Substitutions in a nanobody designed against an actinomycete glyoxalase

The target, a glyoxalase from Actinomycetes: MPAITSRDVAAAEALYCGILGLEVAMRDEDSGFRMLRSPSNPSAQLVINDDGAVALPPGLVIDVGEAGEVDRVHASVSGMGLPVVDALSTRDWGIRRFSFVDTQGVCVTVVAHESPAERSPEAN

The starting nanobody, numbered sequentially along its chain: QVQLVESGGGLVQAEGSLRLSCLVSGDFYGYDALGWYRQAPGKQREFVARISIIDRTDYADSVRGRFTISKDNSKKTLYLQMGSLQPEDTAVYYCRLEDGVTYWGQGTQVTVSS

Structure prediction before any mutation:
Amino acid sequence: MPAITSRDVAAAEALYCGILGLEVAMRDEDSGFRMLRSPSNPSAQLVINDDGAVALPPGLVIDVGEAGEVDRVHASVSGMGLPVVDALSTRDWGIRRFSFVDTQGVCVTVVAHESPAERSPEAN
Amino acid sequence: QVQLVESGGGLVQAEGSLRLSCLVSGDFYGYDALGWYRQAPGKQREFVARISIIDRTDYADSVRGRFTISKDNSKKTLYLQMGSLQPEDTAVYYCRLEDGVTYWGQGTQVTVSS
């Protein structure tokens, strides 16, 4: 379960809920802890905390489950004026992706495969 | 620039096992996919296995069930566990990184004797 640290947990919550369509699954107001969850893919979760000792990661990769969600997030990020540093595209193997820089300088890659995971050729 | 360094090749008897490693230097969160390819003498380089940034895997039919691709993001390392090796698996094995640009390693020799 990926985690990020923010000195402004409420602003981080609003950003990731607004651009990724996540919902708050758990909030602890005393610690500033948040757990966000995708309503369309409940196994996709993001933890936000206010741990002042944690250094920001150099990059974050978020699997949004389906390619349409990548495009939706890209539209939201662009509408917010956040810098897109790797343009929205479909790469080899049907990998739909783009990257942006969040308000704290974290490079965030939003990605999904255009097709579901490998399954039998006779799937009905 | 990204650099790829393979290791773990060598001489092994048929039905033996080897584990190949590929150390990736540079931007490890910007790639689309990592993979292994191989080239036997007089043949074209061929696909062996690949793994996407979000862990989908794919294998050539000739190695499915015998080889396992994996990665360890904290070590910036791609692996290929090779089991049930046969003489036809003899080749130079290359690590590949794709991020819109294709990068190749130097290759590591695997030789399977009968």
């Amino acid at each position: 379960m990926p985690a990020i640290t923010s000195r402004d947990v409420a602003a981080a919550e609003a950003l990731y809920c607004g651009i990724l369509g996540l919902e708050v699954a758990m909030r602890d107001e005393d610690s500033g802890f948040r757990m966000l969850r995708s309503p369309s893919n409940p196994s996709a979760q993001l933890v936000i905390n206010d741990d002042g000792a944690v250094a920001l990661p150099p990059g974050l990769v978020i699997d949004v489950g389906e390619a349409g969600e990548v495009d939706r997030v890209h539209a939201s990020v662009s509408g917010m004026g956040l810098p897109v540093v790797d343009a929205l595209s479909t790469r080899d193997w049907g990998i739909r992706r783009f990257s942006f820089v969040d308000t704290q300088g974290v490079c965030v890659t939003v990605v999904a495969h255009e097709s579901p995971a490998e399954r039998s050729p006779e799937a009905n | 620039q990204v650099q790829l360094v393979e290791s773990g090749g060598g001489l092994v008897q048929a039905e033996g096992s080897l584990r190949l490693s590929c150390l990736v230097s540079g931007d490890f969160y910007g790639y689309d996919a990592l993979g292994w390819y191989r080239q036997a003498p007089g043949k074209q380089r061929e696909f062996v296995a690949r793994i996407s940034i979000i862990d989908r895997t794919d294998y050539a039919d000739s190695v499915r069930g015998r080889f396992t691709i994996s990665k360890d993001n904290s070590k910036k390392t791609l692996y290929l566990q090779m089991g049930s090796l046969q003489p036809e698996d003899t080749a130079v094995y290359y690590c590949r990184l794709e991020d819109g640009v294709t990068y190749w390693g130097q290759g590591t020799q695997v030789t399977v004797s009968s």

However plausible they look, all structures and binding effects described here are predictions, not measurements.

The first trial combined p.Gly30Val and p.Asp32Phe in CDR1 with p.Asp58Ile in CDR2. Gly30 had a backbone hydrogen bond to target Arg97, Asp32 formed salt bridges with target Arg91 and Arg97, and Asp58 lay against target Trp93. The mutant was classed as strongly affinity-reducing in the prediction, with no reliable pose. Removing a carboxylate from between two arginines was a plausible cause, though not separable from the other changes.

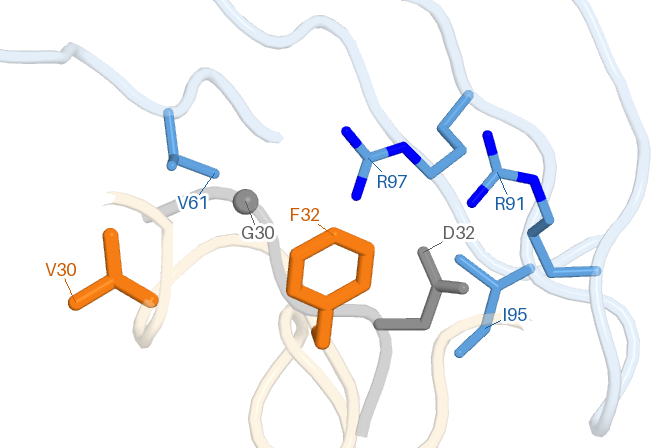
p.Gly30Val and p.Asp32Phe overlaid on the earlier pose near target Arg91 and Arg97, with old side chains gray, new ones orange and target residues blue. Only one of the repeated predictions is pictured each time, with dashes for its possible hydrogen bonds; a bond that most other predictions lack is treated as absent in the text.

The starting design, still the current lead, next received p.Tyr29Val, p.Asp32Ser and p.Ile54Val. Besides the Asp32 salt bridges, this involved Tyr29, resting on target Gly59 and Cys107, and Ile54, against target Asp63, Ala112 and His113. The variant was a far weaker predicted binder and could not be placed with confidence. All three side chains had shrunk, and serine could not replace the lost charge.

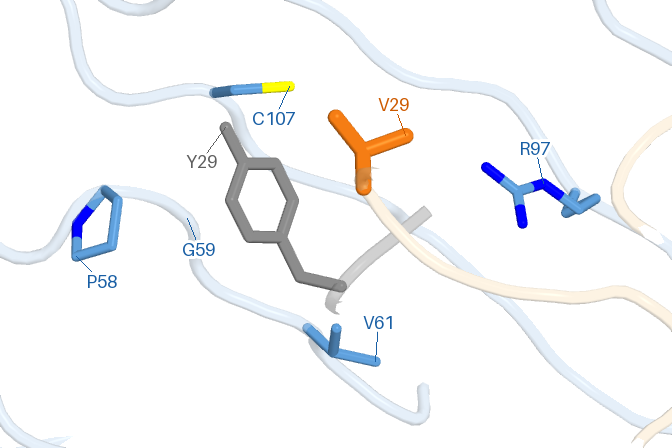
p.Tyr29Val overlaid on the earlier pose near target Gly59 and Cys107.

The third trial stayed in CDR2, with p.Ile51Val, p.Ile54Tyr and p.Thr57Ile. Ile51 and Thr57 only grazed target Trp93, whereas Ile54 was packed beside target His113. With these, the nanobody was expected to bind much less avidly, and no convincing complex emerged. A tyrosine ring may have been too large at 54, although it was not tested alone.

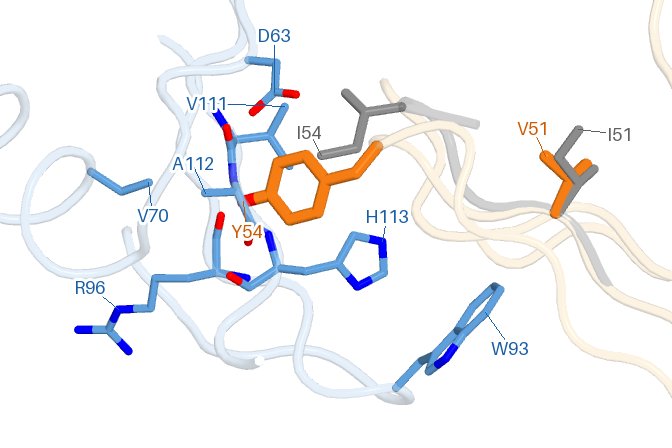
p.Ile54Tyr and p.Ile51Val overlaid on the earlier pose near target Asp63, Trp93 and His113.

Then came p.Ser52Thr, p.Asp58Ala and, in CDR3, p.Glu98Tyr. Ser52 touched target Trp93 and hydrogen-bonded to target His113, Asp58 also touched that tryptophan, and Glu98 sat near the like-charged target Asp92. When they were introduced, predicted binding declined and the pose shifted. Thr52 kept the hydrogen bond and met target Ile95, while Tyr98 bonded to target Asp92 and reached Trp93. However, binder positions 52, 56 and 58 all lost their packing on that tryptophan, and Ile53 left target Val111. These losses probably outweighed the gains.

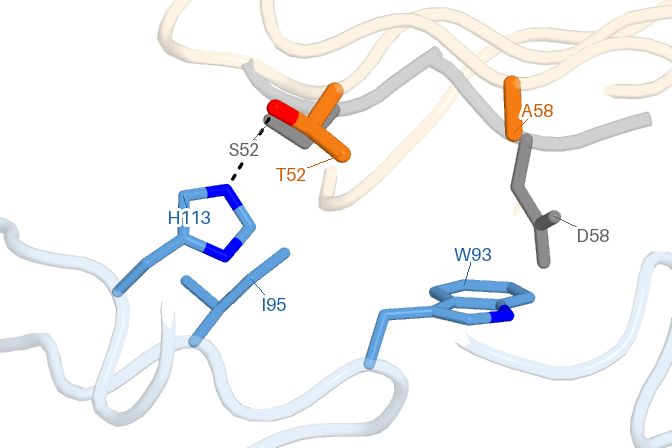
p.Ser52Thr and p.Asp58Ala with target Trp93, Ile95 and His113.

The fifth trial made p.Tyr29Arg, p.Tyr31Phe and p.Glu98Gln. Tyr29 lay on target Gly59 and Cys107, Tyr31 bonded through its backbone to target Arg97, and Glu98 faced target Asp92. Computed binding was about flat, so the current lead stayed. In a shifted pose, Arg29 found no lasting partner, Phe31 kept the backbone bond, which needs no hydroxyl, and Gln98 replaced a repulsion with a hydrogen bond to target Asp92. Either the effects cancelled or each was small.

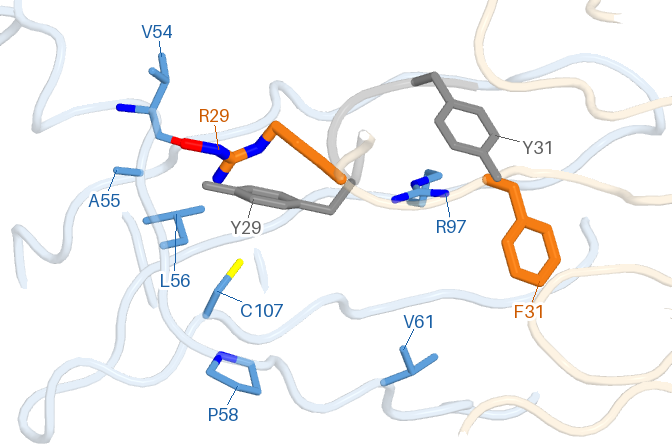
p.Tyr29Arg and p.Tyr31Phe near target Val61, Arg97 and Cys107.

A single substitution, p.Ile53Phe, altered the CDR2 residue packed against target Val61 and Val111. It was predicted to be severely affinity-reducing, leaving no dependable pose. Phenylalanine is also hydrophobic, so the likely difficulty was fitting a broad, rigid ring against these two strand valines.

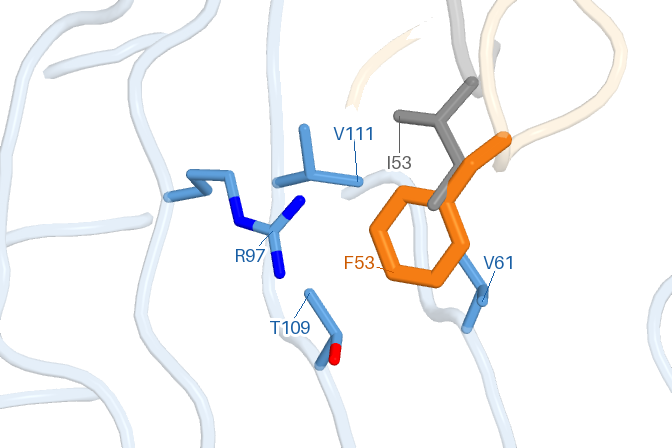
p.Ile53Phe with target Val61, Thr109 and Val111.

The next variant carried p.Asp32Gln, p.Arg50Phe and p.Ile51Trp. Asp32 paired with the two target arginines, Arg50 lay on target Trp93, and Ile51 brushed it. This was a much weaker binder in the modelling, with an uncertain placement. Glutamine is polar but cannot make salt bridges, and two new aromatic rings may also have crowded CDR2.

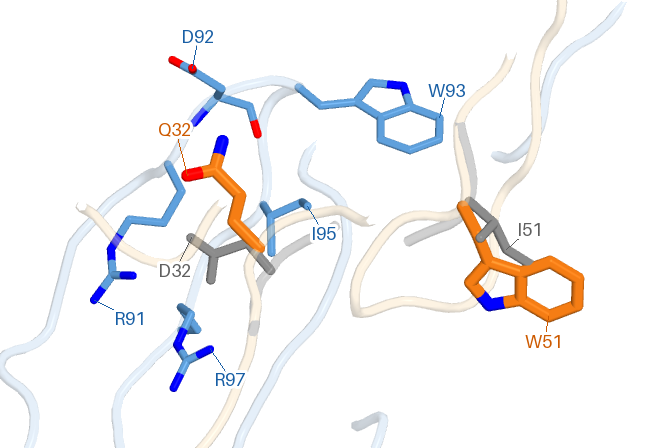
p.Asp32Gln and p.Ile51Trp overlaid on the earlier pose near target Arg91, Trp93 and Arg97.

The eighth trial joined p.Tyr29Ser, p.Asp32Phe and p.Ile54Leu, at the residues contacting target Cys107, the arginine pair and His113, respectively. The nanobody was predicted to bind far less avidly and had no credible pose. Every variant lacking Asp32 had fared this way, which implicated its charge, though always in the company of other substitutions.

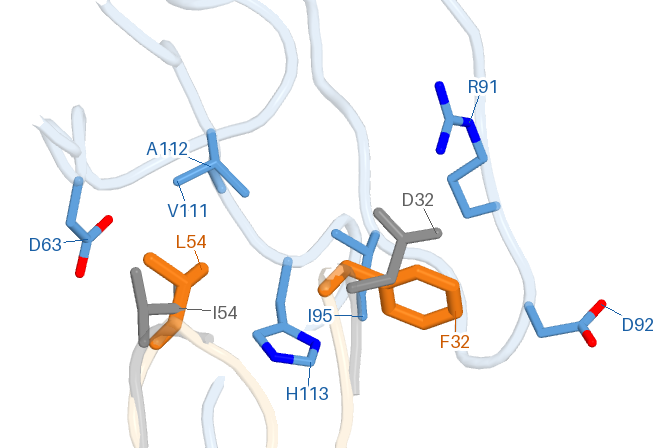
p.Ile54Leu and p.Asp32Phe overlaid on the earlier pose near target Arg91, Val111 and His113.

On its own, p.Arg50Val replaced a long side chain lying against target Trp93. Predicted binding fell sharply, and the complex could not be modelled confidently. Arginine can lay its flat, charged end against an indole ring, an interaction that a short valine cannot offer.

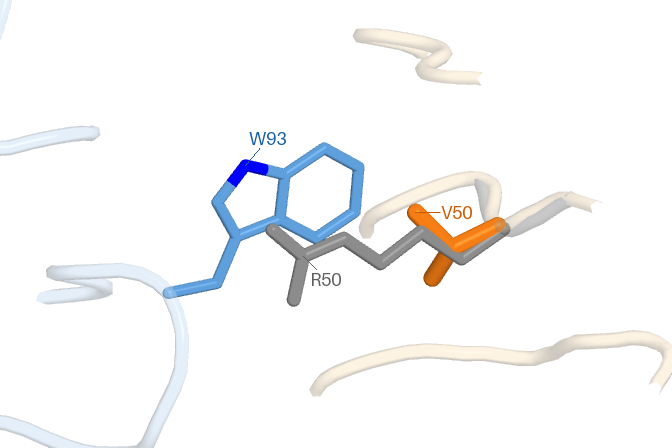
p.Arg50Val overlaid on the earlier pose beside target Trp93.

Another single substitution was p.Arg56His. Arg56 packed against target Trp93, His113, Pro116 and Ala117 and hydrogen-bonded to the backbone of target Ser115. Computed binding was far down on the current lead, with no trustworthy pose. Histidine probably lacked the reach to cover the tryptophan while also bonding to that loop.

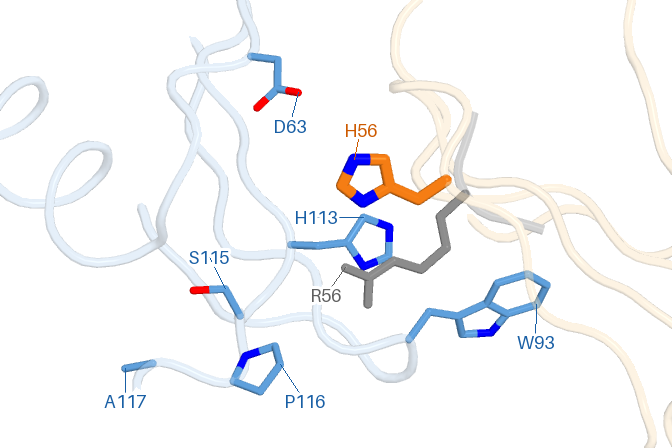
p.Arg56His with target Trp93, His113, Ser115 and Pro116.

The eleventh trial grouped p.Gly30Ser, p.Arg50Lys and p.Arg56Ile, changing the residue whose backbone bonded to target Arg97 and both arginines on target Trp93. The predicted effect was strongly affinity-reducing, and the pose was unresolved. Lysine keeps the charge but not the flat guanidinium group, and isoleucine has no side-chain hydrogen bond to give; either could have mattered.

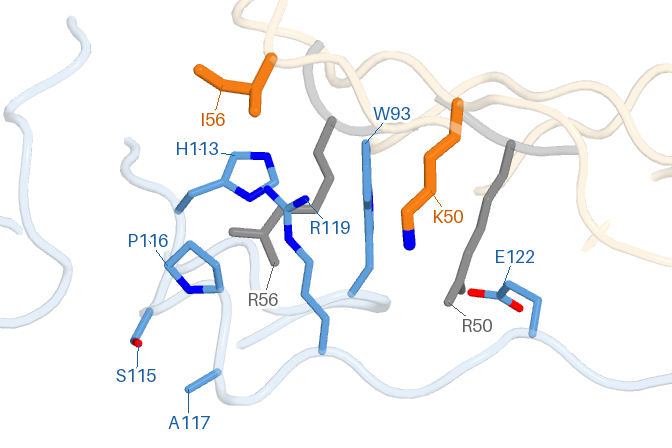
p.Arg56Ile and p.Arg50Lys with target Trp93, His113 and Ser115.

A related variant was built with p.Tyr29Pro, p.Arg50Lys and p.Arg56Leu, replacing the tyrosine on target Gly59 and Cys107 and the same two arginines. It was predicted to be much the weaker binder, again without a settled pose. Leucine could not bond to target Ser115 either, and proline may additionally have constrained CDR1.

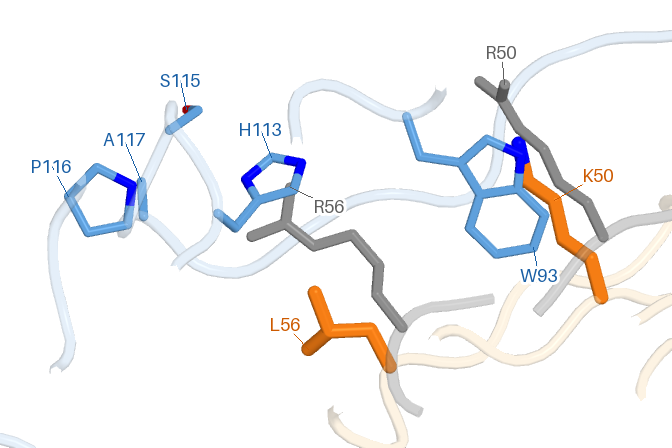
p.Arg56Leu and p.Arg50Lys with target Trp93, Ser115 and Pro116.

Next were p.Tyr29Phe, p.Gly30Asp and p.Ile53Leu. Tyr29 rested on target Gly59 and Cys107, Gly30 met target Arg97 through its backbone, and Ile53 lay on target Val61 and Val111. With these, the nanobody was expected to bind more avidly, and it became the current lead. Phe29 made no persistent contact, but Asp30 formed a salt bridge with target Arg97, and Leu53 added target Ile95 to the two valines. The extra charge pair, the differently branched aliphatic side chain, or both could explain the gain.

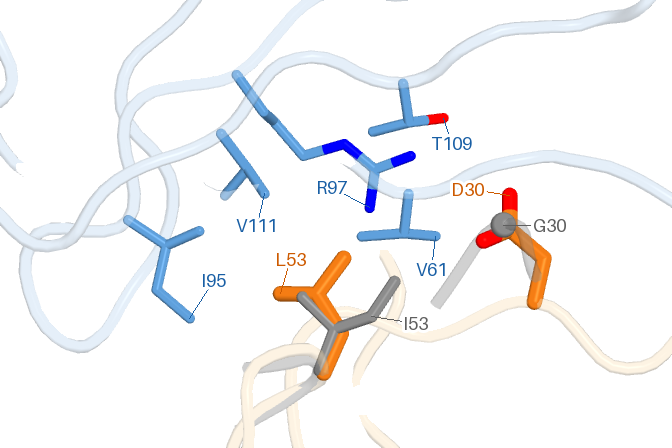
p.Ile53Leu and p.Gly30Asp with target Val61, Ile95, Arg97 and Val111.

That design received p.Ala33Phe, p.Ile51Tyr and p.Asp58Glu. Ala33 and Asp58 both packed against target Trp93, which Ile51 scarcely reached. Predicted binding declined steeply, and no reliable pose remained. Enlarging three residues around one tryptophan may have overfilled the space, but no single culprit could be identified.

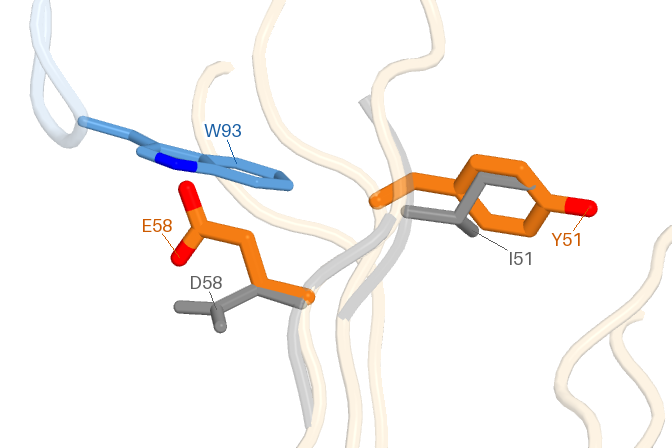
p.Asp58Glu and p.Ile51Tyr overlaid on the earlier pose beside target Trp93.

The fifteenth trial tested p.Asp30Glu, p.Ile54Val and p.Asp58Met. Asp30 paired with target Arg97, Ile54 now touched target Val111 as well as Asp63, Ala112 and His113, and Asp58 lay on target Trp93. Modelled binding was far below the current lead, and the placement was doubtful. Two substitutions were conservative, so exact side-chain length may have mattered, or the loss of the acid at 58.

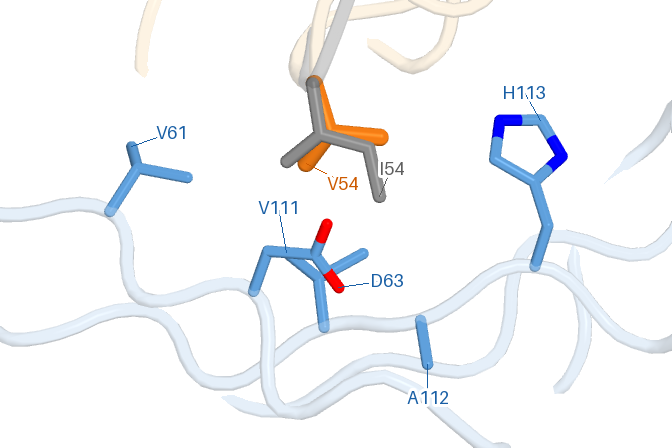
p.Ile54Val overlaid on the earlier pose near target Asp63, Val111, Ala112 and His113.

In CDR1, p.Ala33Ile alone replaced a methyl group whose only partner was target Trp93. The mutant was classed as affinity-enhancing in the prediction and became the current lead. Ile33 packed against target Asp92, Trp93 and Ile95, suggesting that alanine had left room for a medium-sized side chain.

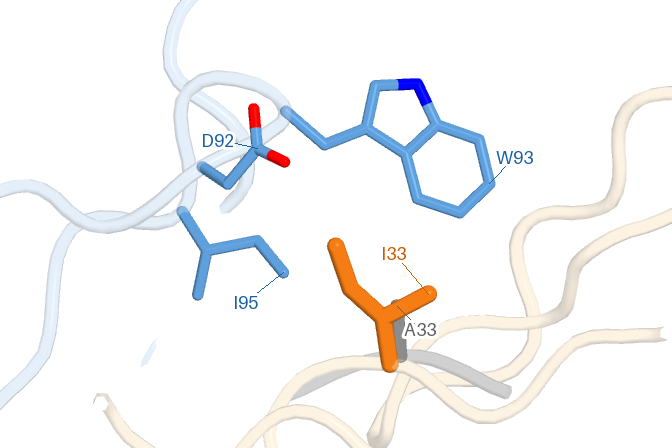
p.Ala33Ile with target Asp92, Trp93 and Ile95.

From that design came a variant with p.Ile33His and, in CDR3, p.Gly100Arg and p.Thr102Ser. Ile33 contacted target Asp92, Trp93 and Ile95, Gly100 only skimmed target Arg91, and Thr102 had no regular partner. It was the stronger predicted binder and took over as the current lead. His33 stayed on target Trp93 and hydrogen-bonded to target Asp92, which was no longer close to the binder's like-charged Glu98. Arg100 formed a salt bridge with target Asp86 and packed against target Arg91 despite their shared charge, while Ser102 made no stable contact. The new polar interactions probably helped, but their shares were not separated.

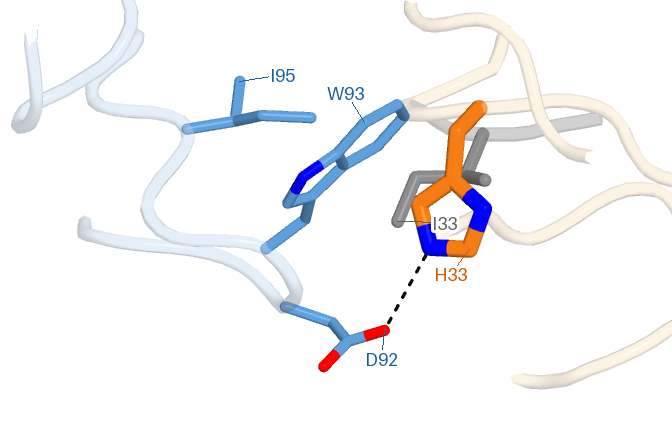
p.Ile33His with target Asp92, Trp93 and Ile95.

This last design was the best overall, with a confidently modelled interface and far better predicted binding than the start. It carried p.Tyr29Phe, p.Gly30Asp, p.Ala33His, p.Ile53Leu, p.Gly100Arg and p.Thr102Ser.

Its sequence: QVQLVESGGGLVQAEGSLRLSCLVSGDFFDYDHLGWYRQAPGKQREFVARISLIDRTDYADSVRGRFTISKDNSKKTLYLQMGSLQPEDTAVYYCRLEDRVSYWGQGTQVTVSS

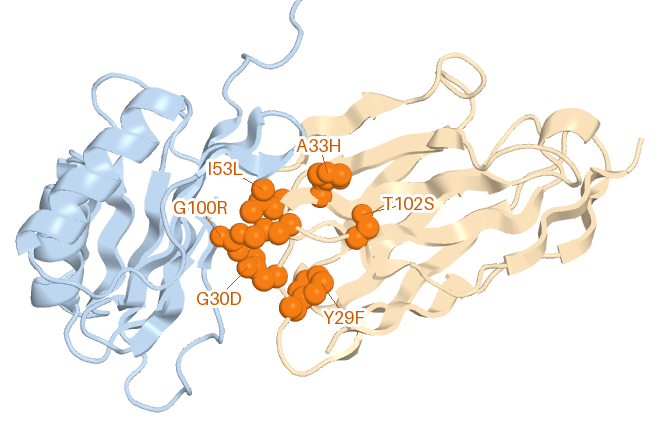
The whole final complex, with the target pale blue, the binder pale orange and side chains that differ from the start as orange spheres.

For this target, the predictions favored acidic side chains facing its Arg91 and Arg97, supplied in the final design by the binder's Asp30, Asp32 and Asp99. They also favored enclosing target Trp93 with the binder's His33, Arg50, Ser52, Arg56 and Asp58. The two binder arginines had the clearest support, since replacing either alone was very costly. Position 33 suited a medium-sized residue, either isoleucine for packing or histidine able to bond to target Asp92.

Against the target strands bearing Val61, Ile95 and Val111, the predictions favored aliphatic side chains, with leucine or isoleucine at binder position 53 and isoleucine at 54. Binder Arg100 offered a further charge pair with target Asp86, while position 29 needed no direct contact. The changes to avoid were phenylalanine at 53, replacement of Arg50 or Arg56 and, on the weaker evidence of combined substitutions, loss of Asp32, Ile54 or Asp58 or a large aromatic ring at 51.